# Side-chain chemistry at a nanobody interface with spore protease YyaC

The site examined on spore protease YyaC from Eubacteriales posed a mixed chemical problem. A helix bearing methionine, valine and leucine lay beside loops with tyrosines, polar backbone groups and charged residues. A binder had to cover the nonpolar surface without leaving buried polar groups unpaired.

Target sequence: MESTTIYRENAAEQISEQLKPLLSRDIVLLCIGTENVTGDSLGPRVGTLIQNKMKRPLLVYGYEGCNVNAQNLVLAYDMVRVMHPEKQIVVIDAAVGDNEEVGCVQIHKGGIMPGAATNKNLPQVGDVSILGVVSKRGCQDFYSSHSDRVMLVEKMAETIAESIIMSA

Starting nanobody (VHH): EVQLVESGGGLVQPGGSLRLSCAASGRTSDIYNMGWFRQAPGQEREFVALILIGTGATDYSDSAKGRFTISRDNAKNTVYLQMNSLKPEDTGVYFCAAFALGDEVYLYWGQGTQVTVSS

A model of the two together, with the target as the first chain:
């Protein structure tokens, strides 16, 4: 697992260096989250940014206005595999971690475990995962400012999107 | 519920062209992508092309790439498949498909339109 803080000056470049050896030529992005839940809005925001910034369209599932979230993820993943049977699926999702991990982007070879927060043992989703740690584990924080979480998610989404564009 | 209506099939000589249309109606707000599959007699249905409605990103099978172009008219909820340099191997029933992704996930199919490329 590779981890990079978004506050580093060249964070997108560093993340891109971690991604390139894991990515195939033919990828599909699966951006997981719910846009109207700030801590869960990372994936949809990344999807939207990539759509707006790339002139060569990537295959992106999940963006603002059309989310892939916990309610539809398993079926959506199955359908993406049917529609794109030979493509590598790269997952973007928000995560929680220790306090020192907040603001870091973590790159994993392999997918995510859907429903981990609900203690369900579901199959892995995806082939490569990009996780943004948006909050401390435990969810006990009473956020003192909504704008601080919004700004973190926005900066993280911009960093992840730029790194994907540099790697694709 | 989504209904898909294909049109534009027909008989064409090898090397010719056809333009297929697929109009979506009903609850179309959840449609994420639309595309084309085809089925020759005795064969399984195979992927031809798709387009993501929100982004315009496209994907093609190896057999379609370079000869076929998928496009869209979002105002009409319609996608098109321009098929050029047609070969007898392209003969089959062409089905429109729509992948809906919202609160529920569905894959909708049209009834198909026949394309025949005869030597």
């Amino acid at each position: 697992m590779e981890s990079t803080t978004i506050y580093r000056e060249n964070a997108a470049e560093q993340i891109s260096e971690q991604l390139k050896p894991l990515l195939s030529r033919d990828i599909v992005l699966l951006c997981i989250g719910t846009e109207n839940v700030t801590g869960d809005s990372l994936g949809p925001r990344v999807g939207t940014l990539i759509q707006n910034k790339m002139k060569r369209p990537l295959l992106v599932y999940g963006y603002e206005g059309c989310n892939v979230n916990a309610q539809n993820l398993v079926l959506a993943y199955d359908m993406v595999r049917v529609m794109h049977p030979e493509k590598q699926i790269v997952v973007i999702d928000a995560a929680v971690g220790d306090n020192e991990e907040v603001g870091c982007v973590q790159i994993h070879k392999g997918g995510i475990m859907p429903g981990a927060a609900t203690n369900k043992n579901l199959p892995q989703v995806g082939d490569v995962s990009i996780l943004g740690v948006v909050s401390k584990r435990g969810c006990q924080d009473f956020y003192s400012s909504h704008s601080d979480r919004v700004m973190l998610v926005e900066k993280m989404a911009e960093t992840i999107a730029e790194s994907i564009i540099m790697s694709a | 519920e989504v209904q898909l209506v294909e049109s534009g099939g027909g008989l064409v000589q090898p090397g010719g062209s056809l333009r297929l249309s697929c109009a979506a109606s009903g609850r179309t707000s959840d449609i994420y992508n639309m595309g084309w599959f085809r089925q020759a007699p005795g064969q399984e249905r195979e992927f031809v092309a798709l387009i993501l409605i929100g982004t315009g990103a496209t994907d093609y099978s190896d057999s379609a790439k370079g000869r076929f172009t998928i496009s869209r008219d979002n105002a009409k909820n319609t996608v098109y498949l321009q098929m050029n340099s047609l070969k007898p191997e392209d003969t089959g029933v062409y089905f429109c498909a729509a992948f809906a992704l919202g609160d529920e996930v569905y894959l909708y199919w049209g009834q198909g339109t026949q394309v025949t490329v005869s030597s």

All structures and outcomes were computed predictions, and binding was never measured. Numbering ran sequentially along each chain, without an antibody scheme. Each candidate was made by mutating the reference, the best nanobody up to that point, and was compared with it.

## CDR2 and the methionine patch

The A57L candidate was expected to be a weaker binder than the starting design. Alanine had rested against target P57, whereas leucine left the placement of the nanobody uncertain. There may have been too little room for a larger side chain beside the rigid proline.

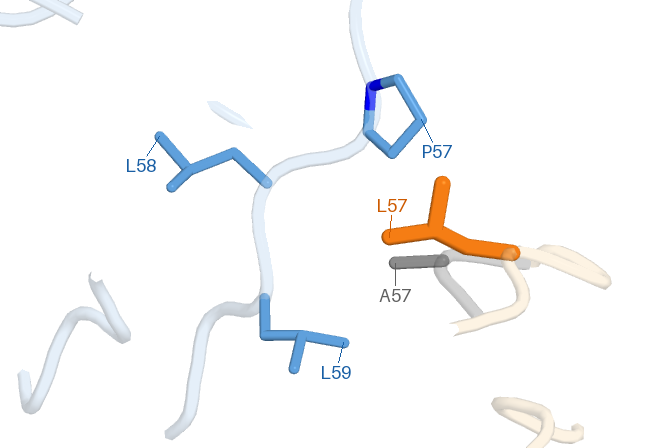
A57L beside target P57, L58 and L59, with the old side chain in gray, the new one in orange and target residues in blue. In every panel, a dashed line is a polar contact in that particular model; the description keeps to bonds found in a majority of the models.

A much weaker binder was predicted for L50S+L52S+F99A. In the reference, binder L50 covered target M83 and H84, L52 met target L59, and F99 lay against target Y61 and M79. The candidate yielded no reliable complex, plausibly because it had lost so much nonpolar surface, although the mutations' shares could not be separated.

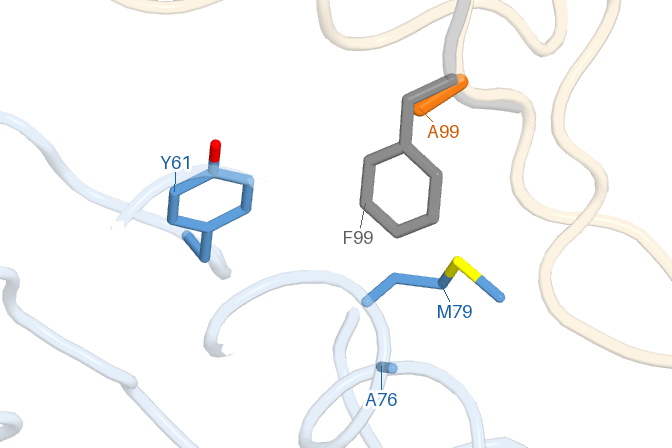
F99A near target Y61, A76 and M79, with the candidate laid onto the reference pose.

L50Y+F99H+G102S was also expected to bind much more weakly. It placed more polar rings at two positions facing the target methionines and replaced the glycine whose backbone had hydrogen-bonded to target N72. No dependable binding mode emerged, so crowding and the cost of burying polar atoms remained only possible explanations.

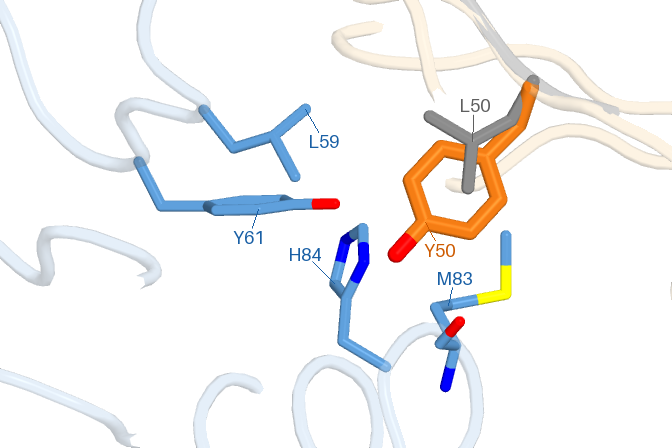
L50Y superposed on the reference pose, with target L59, Y61, M83 and H84.

With L107F, the prediction was for a weaker binder. The CDR3 leucine had contacted target M79, but the candidate could not be positioned with confidence. Aromatic rings often pair well with methionine, so the difficulty may have been the size or shape of the ring.

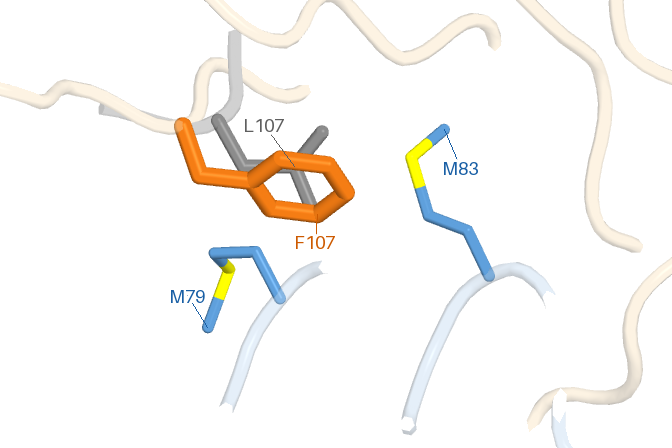
L107F beside target M79 and M83.

N33A+G54N+L107I was expected to be a much stronger binder and became the reference. Binder I107 reached target V82 and M83 as well as M79, and N54 hydrogen-bonded to target Y63, which glycine had only grazed. Binder A33 gave up the hydrogen bond to target Y61.

Elsewhere, binder L52, F99 and L101 gained contacts with target Y61, V80 and C66, respectively, while G102 lost its backbone bond to target N72. Broader packing and the new hydrogen bond may have outweighed the losses, but no single mutation could be credited.

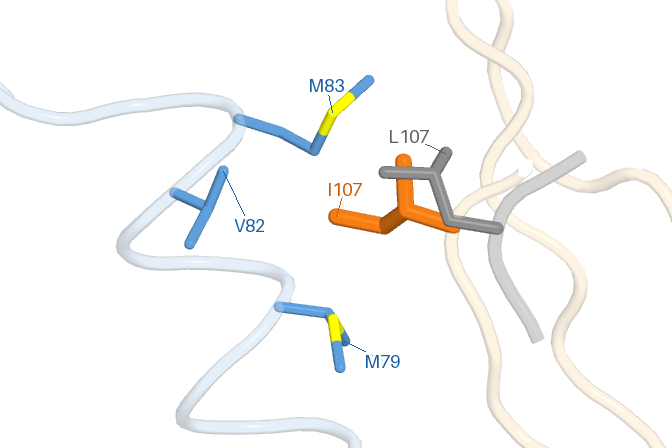
L107I with target M79, V82 and M83.

## The target helix and its flanking loops

Predicted binding was much weaker for N54V+L101F+V105M, and no trustworthy complex was obtained. Valine could not supply the side-chain hydrogen bond to target Y63. The other mutations reshaped two CDR3 contacts, those of L101 with target C66 and of V105 with target N72, L75, A76 and M79, where larger residues may have fitted poorly.

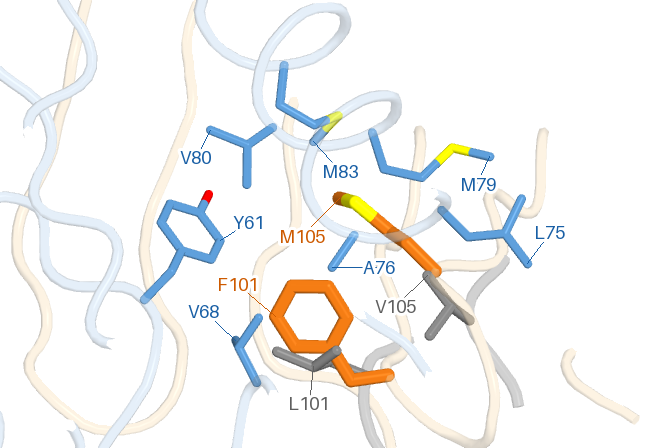
V105M and L101F laid onto the reference pose, with target residues including Y61, V68, L75, A76 and M79.

L50I was expected to make a much weaker binder. Isoleucine still touched target M83 and H84, but binder F99 lost target V80 and binder I107 lost target V82. Moving the side-chain branch closer to the backbone may have shifted how the nanobody sat on the helix, with consequences beyond the mutated residue.

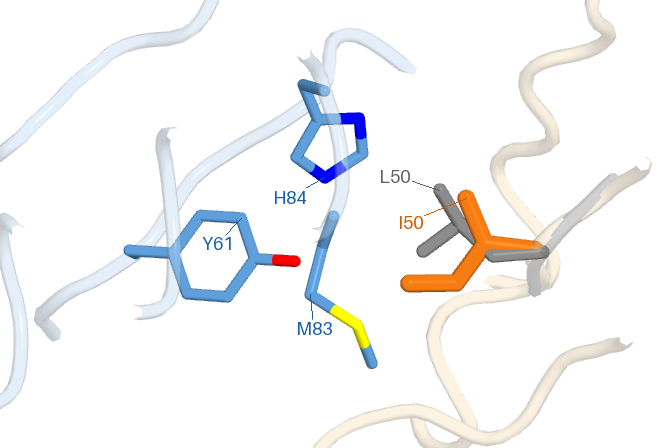
L50I near target Y61, M83 and H84.

## CDR1 and the tyrosine-bearing loop

For Y32H+G102V+I107V, a much weaker binder was predicted. Binder Y32 had hydrogen-bonded to the backbone of target V60 and G62 while lying against V60, Y61, Y63 and C66. Histidine offered less reach, V107 offered the helix less surface, and V102 restricted a flexible position near target N72. Any of these could have contributed, as the candidate's binding mode was unresolved.

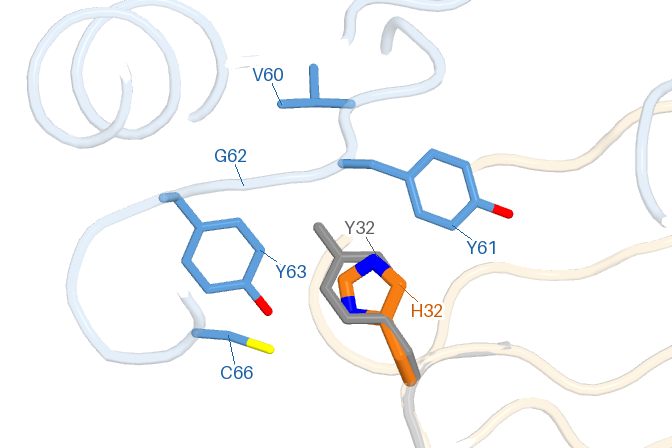
Y32H overlaid on the reference pose, with target V60, Y61, G62, Y63 and C66.

The Y32P candidate was expected to bind more weakly than the reference. Proline lacked the tyrosine's hydrogen bonds and retained only the contact with target C66. Although binder N54 gained packing against target Y63, F99 lost target Y61 and V80, and I107 lost target M79, suggesting that the disturbance spread to CDR3.

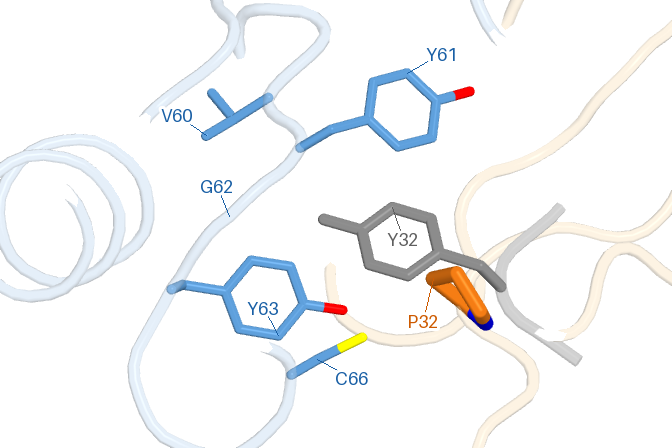
Y32P beside target V60, Y61, G62, Y63 and C66.

Y32P+I53W+A100V gave what was expected to be a stronger binder, and all three mutations were carried forward. Here P32 touched target Y61 as well as C66. Binder A33 and N54 gained packing against target Y61 and Y63, respectively, while binder A57 lost its packing with target L59, as did binder D59 with target H84.

Since proline alone had been unfavorable, I53W, A100V or both evidently made the difference. Neither position contacted the target consistently before or after mutation, so an indirect effect on loop shape was plausible but unproven.

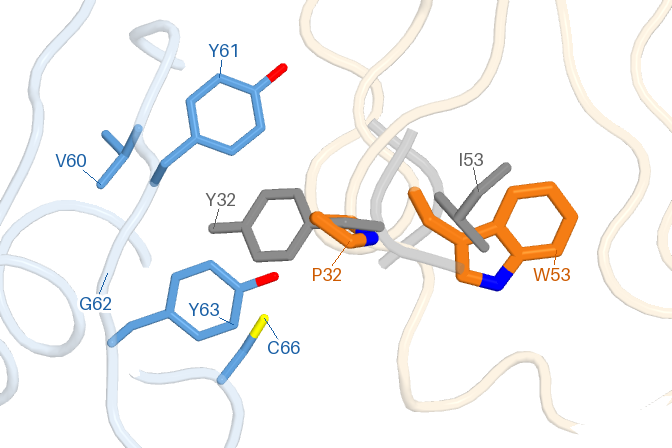
Y32P and I53W with target V60, Y61, G62, Y63 and C66.

## The nonpolar center and its rim

A much weaker binder was expected from L52D. Leucine had covered target L59 and V60, and with aspartate the complex could not be modelled reliably. A carboxylate in that setting would probably have shed water without finding a compensating partner.

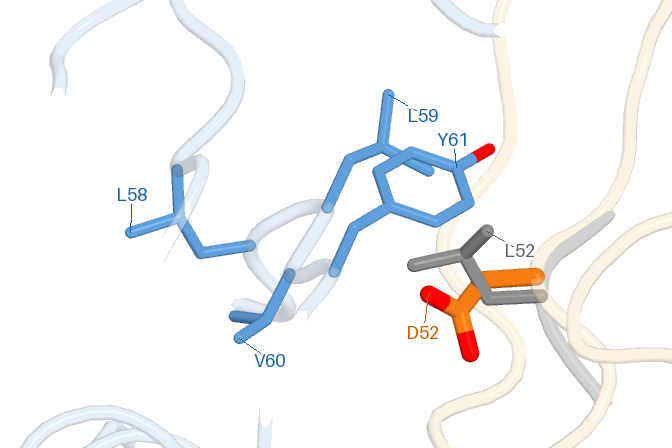
L52D beside target L58, L59, V60 and Y61.

L50N+T55S+F99P was likewise predicted to be much weaker, with no well-defined placement. The candidate lacked the ring that had spanned target Y61, M79, V80 and M83. It also put an amide where leucine had met target M83 and H84, and trimmed the residue touching target Q51. Lost packing and a proline constraint on CDR3 were both plausible causes.

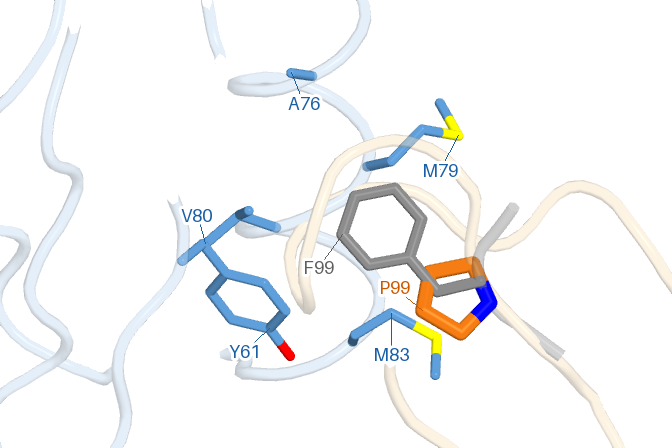
F99P laid onto the reference pose, with target Y61, A76, M79, V80 and M83.

P32L lowered the expected binding strength sharply. Proline had fitted against target Y61 and C66, whereas leucine produced no convincing arrangement. It offered neither proline's backbone restraint nor tyrosine's hydroxyl, which suggested that nonpolar character alone was insufficient here.

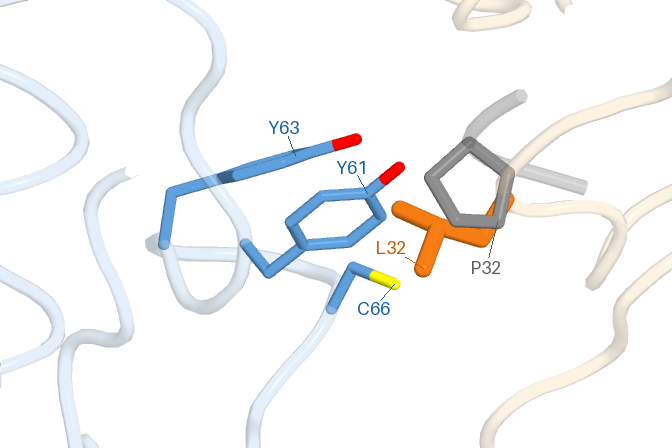
P32L near target Y61, Y63 and C66.

The L50M+F99M+L101V candidate was expected to be a much weaker binder. The new side chains kept their predecessors' partners, except that M99 did not reach target V80. Binder G102 even regained its backbone bond to target N72, and V105 gained target M79. These contacts did not explain so large a decline.

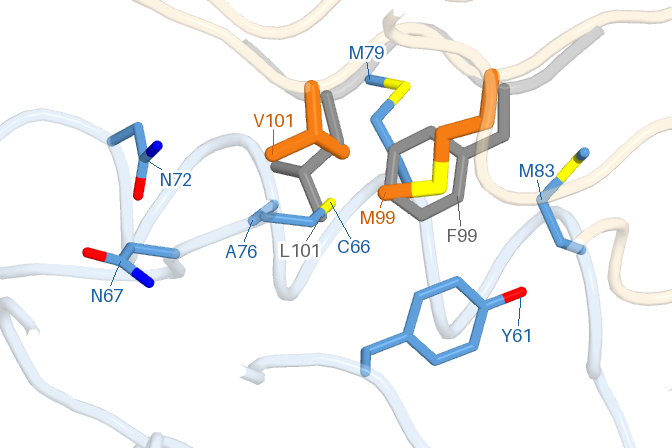
F99M and L101V among target residues including Y61, C66, N72, M79 and M83.

With L50T, a much stronger binder was predicted, and this candidate became the reference. Threonine preserved the packing against target M83 and H84 and added a hydrogen bond to the M83 backbone. Binder D59 also recovered its packing against target H84. Isoleucine, which branches at the same carbon, had fared poorly in an earlier reference, so the benefit probably came from threonine's hydroxyl, its smaller size or both.

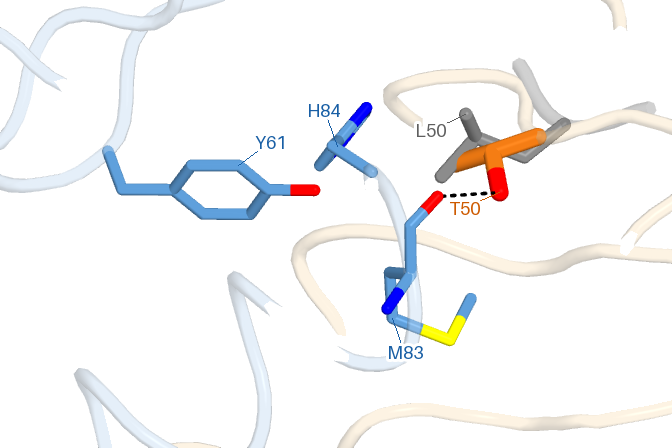
L50T beside target Y61, M83 and H84.

G35N+N54F+L101E was expected to weaken binding greatly, and the candidate's orientation remained uncertain. It enlarged a glycine that had just brushed target M83, removed the amide that by then hydrogen-bonded to target Q51, and put a charge where leucine had met target C66. Crowding, the lost bond and charge burial could not be told apart as causes.

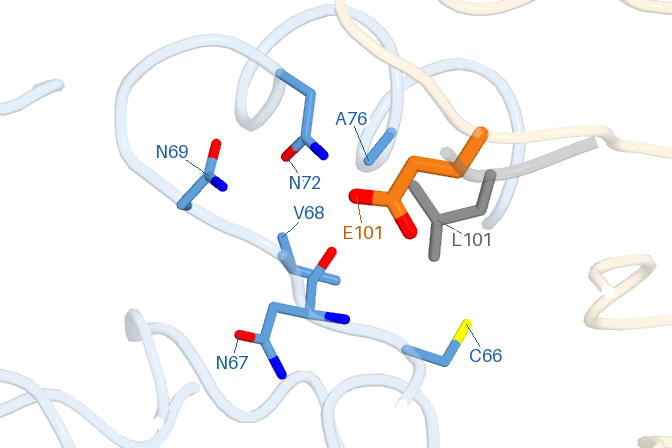
L101E superposed on the reference pose, with target residues including C66, N67, V68 and N72.

P32Y was expected to bind about as well as the reference, which therefore kept its proline. Tyrosine restored the hydrogen bonds to the backbone of target V60 and G62 and widened the packing to V60 and Y63. The backbone of binder D62 gained a bond to target E86, while binder A33 lost its packing against target Y61. A richer set of contacts thus brought no clear advantage.

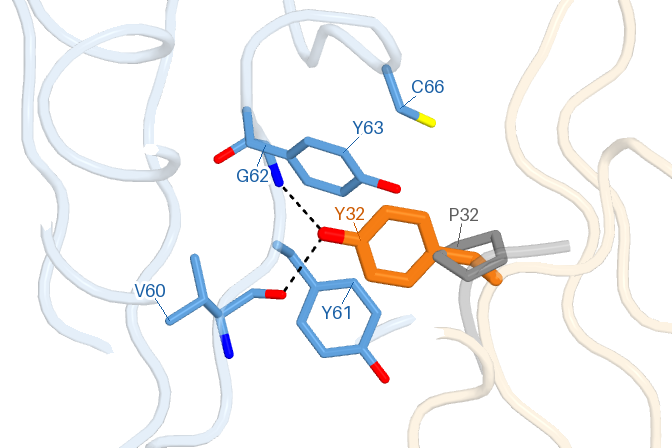
P32Y with target V60, Y61, G62, Y63 and C66.

## The interface as a whole

The best design carried Y32P+N33A+L50T+I53W+G54N+A100V+L107I. It was expected to be a much stronger binder than the starting nanobody, and its interface was modelled with confidence.

Final sequence: EVQLVESGGGLVQPGGSLRLSCAASGRTSDIPAMGWFRQAPGQEREFVATILWNTGATDYSDSAKGRFTISRDNAKNTVYLQMNSLKPEDTGVYFCAAFVLGDEVYIYWGQGTQVTVSS

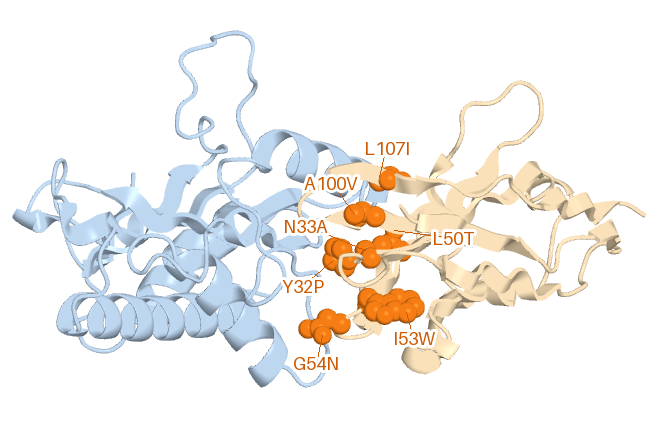
The final complex, with the target in pale blue, the binder in pale orange and side chains that differ from the start as orange spheres.

The predictions favored a closely fitted nonpolar surface over the target helix and adjoining loop. This meant an aromatic ring at binder position 99 against target Y61, M79, V80 and M83, isoleucine at 107 against target M79, V82 and M83, and leucine at 52 over target L59 to Y61. Binder L101 and V105 and the framework residues F37, F47 and W109 extended that surface, although none was tested alone.

Among polar residues, the best-supported choice was threonine at binder position 50, which combined packing with a bond to the target backbone. The favored design also linked binder N54 to target Q51 by a hydrogen bond and binder D59 to target K87 by a salt bridge. Position 32 accepted tyrosine or proline, but proline was favored only in the company of W53 and V100.

The predictions argued against added bulk at binder positions 57 and 107, a negative charge at 52, leucine at 32 and isoleucine at 50. Every combination that replaced binder F99 was also expected to bind much more weakly.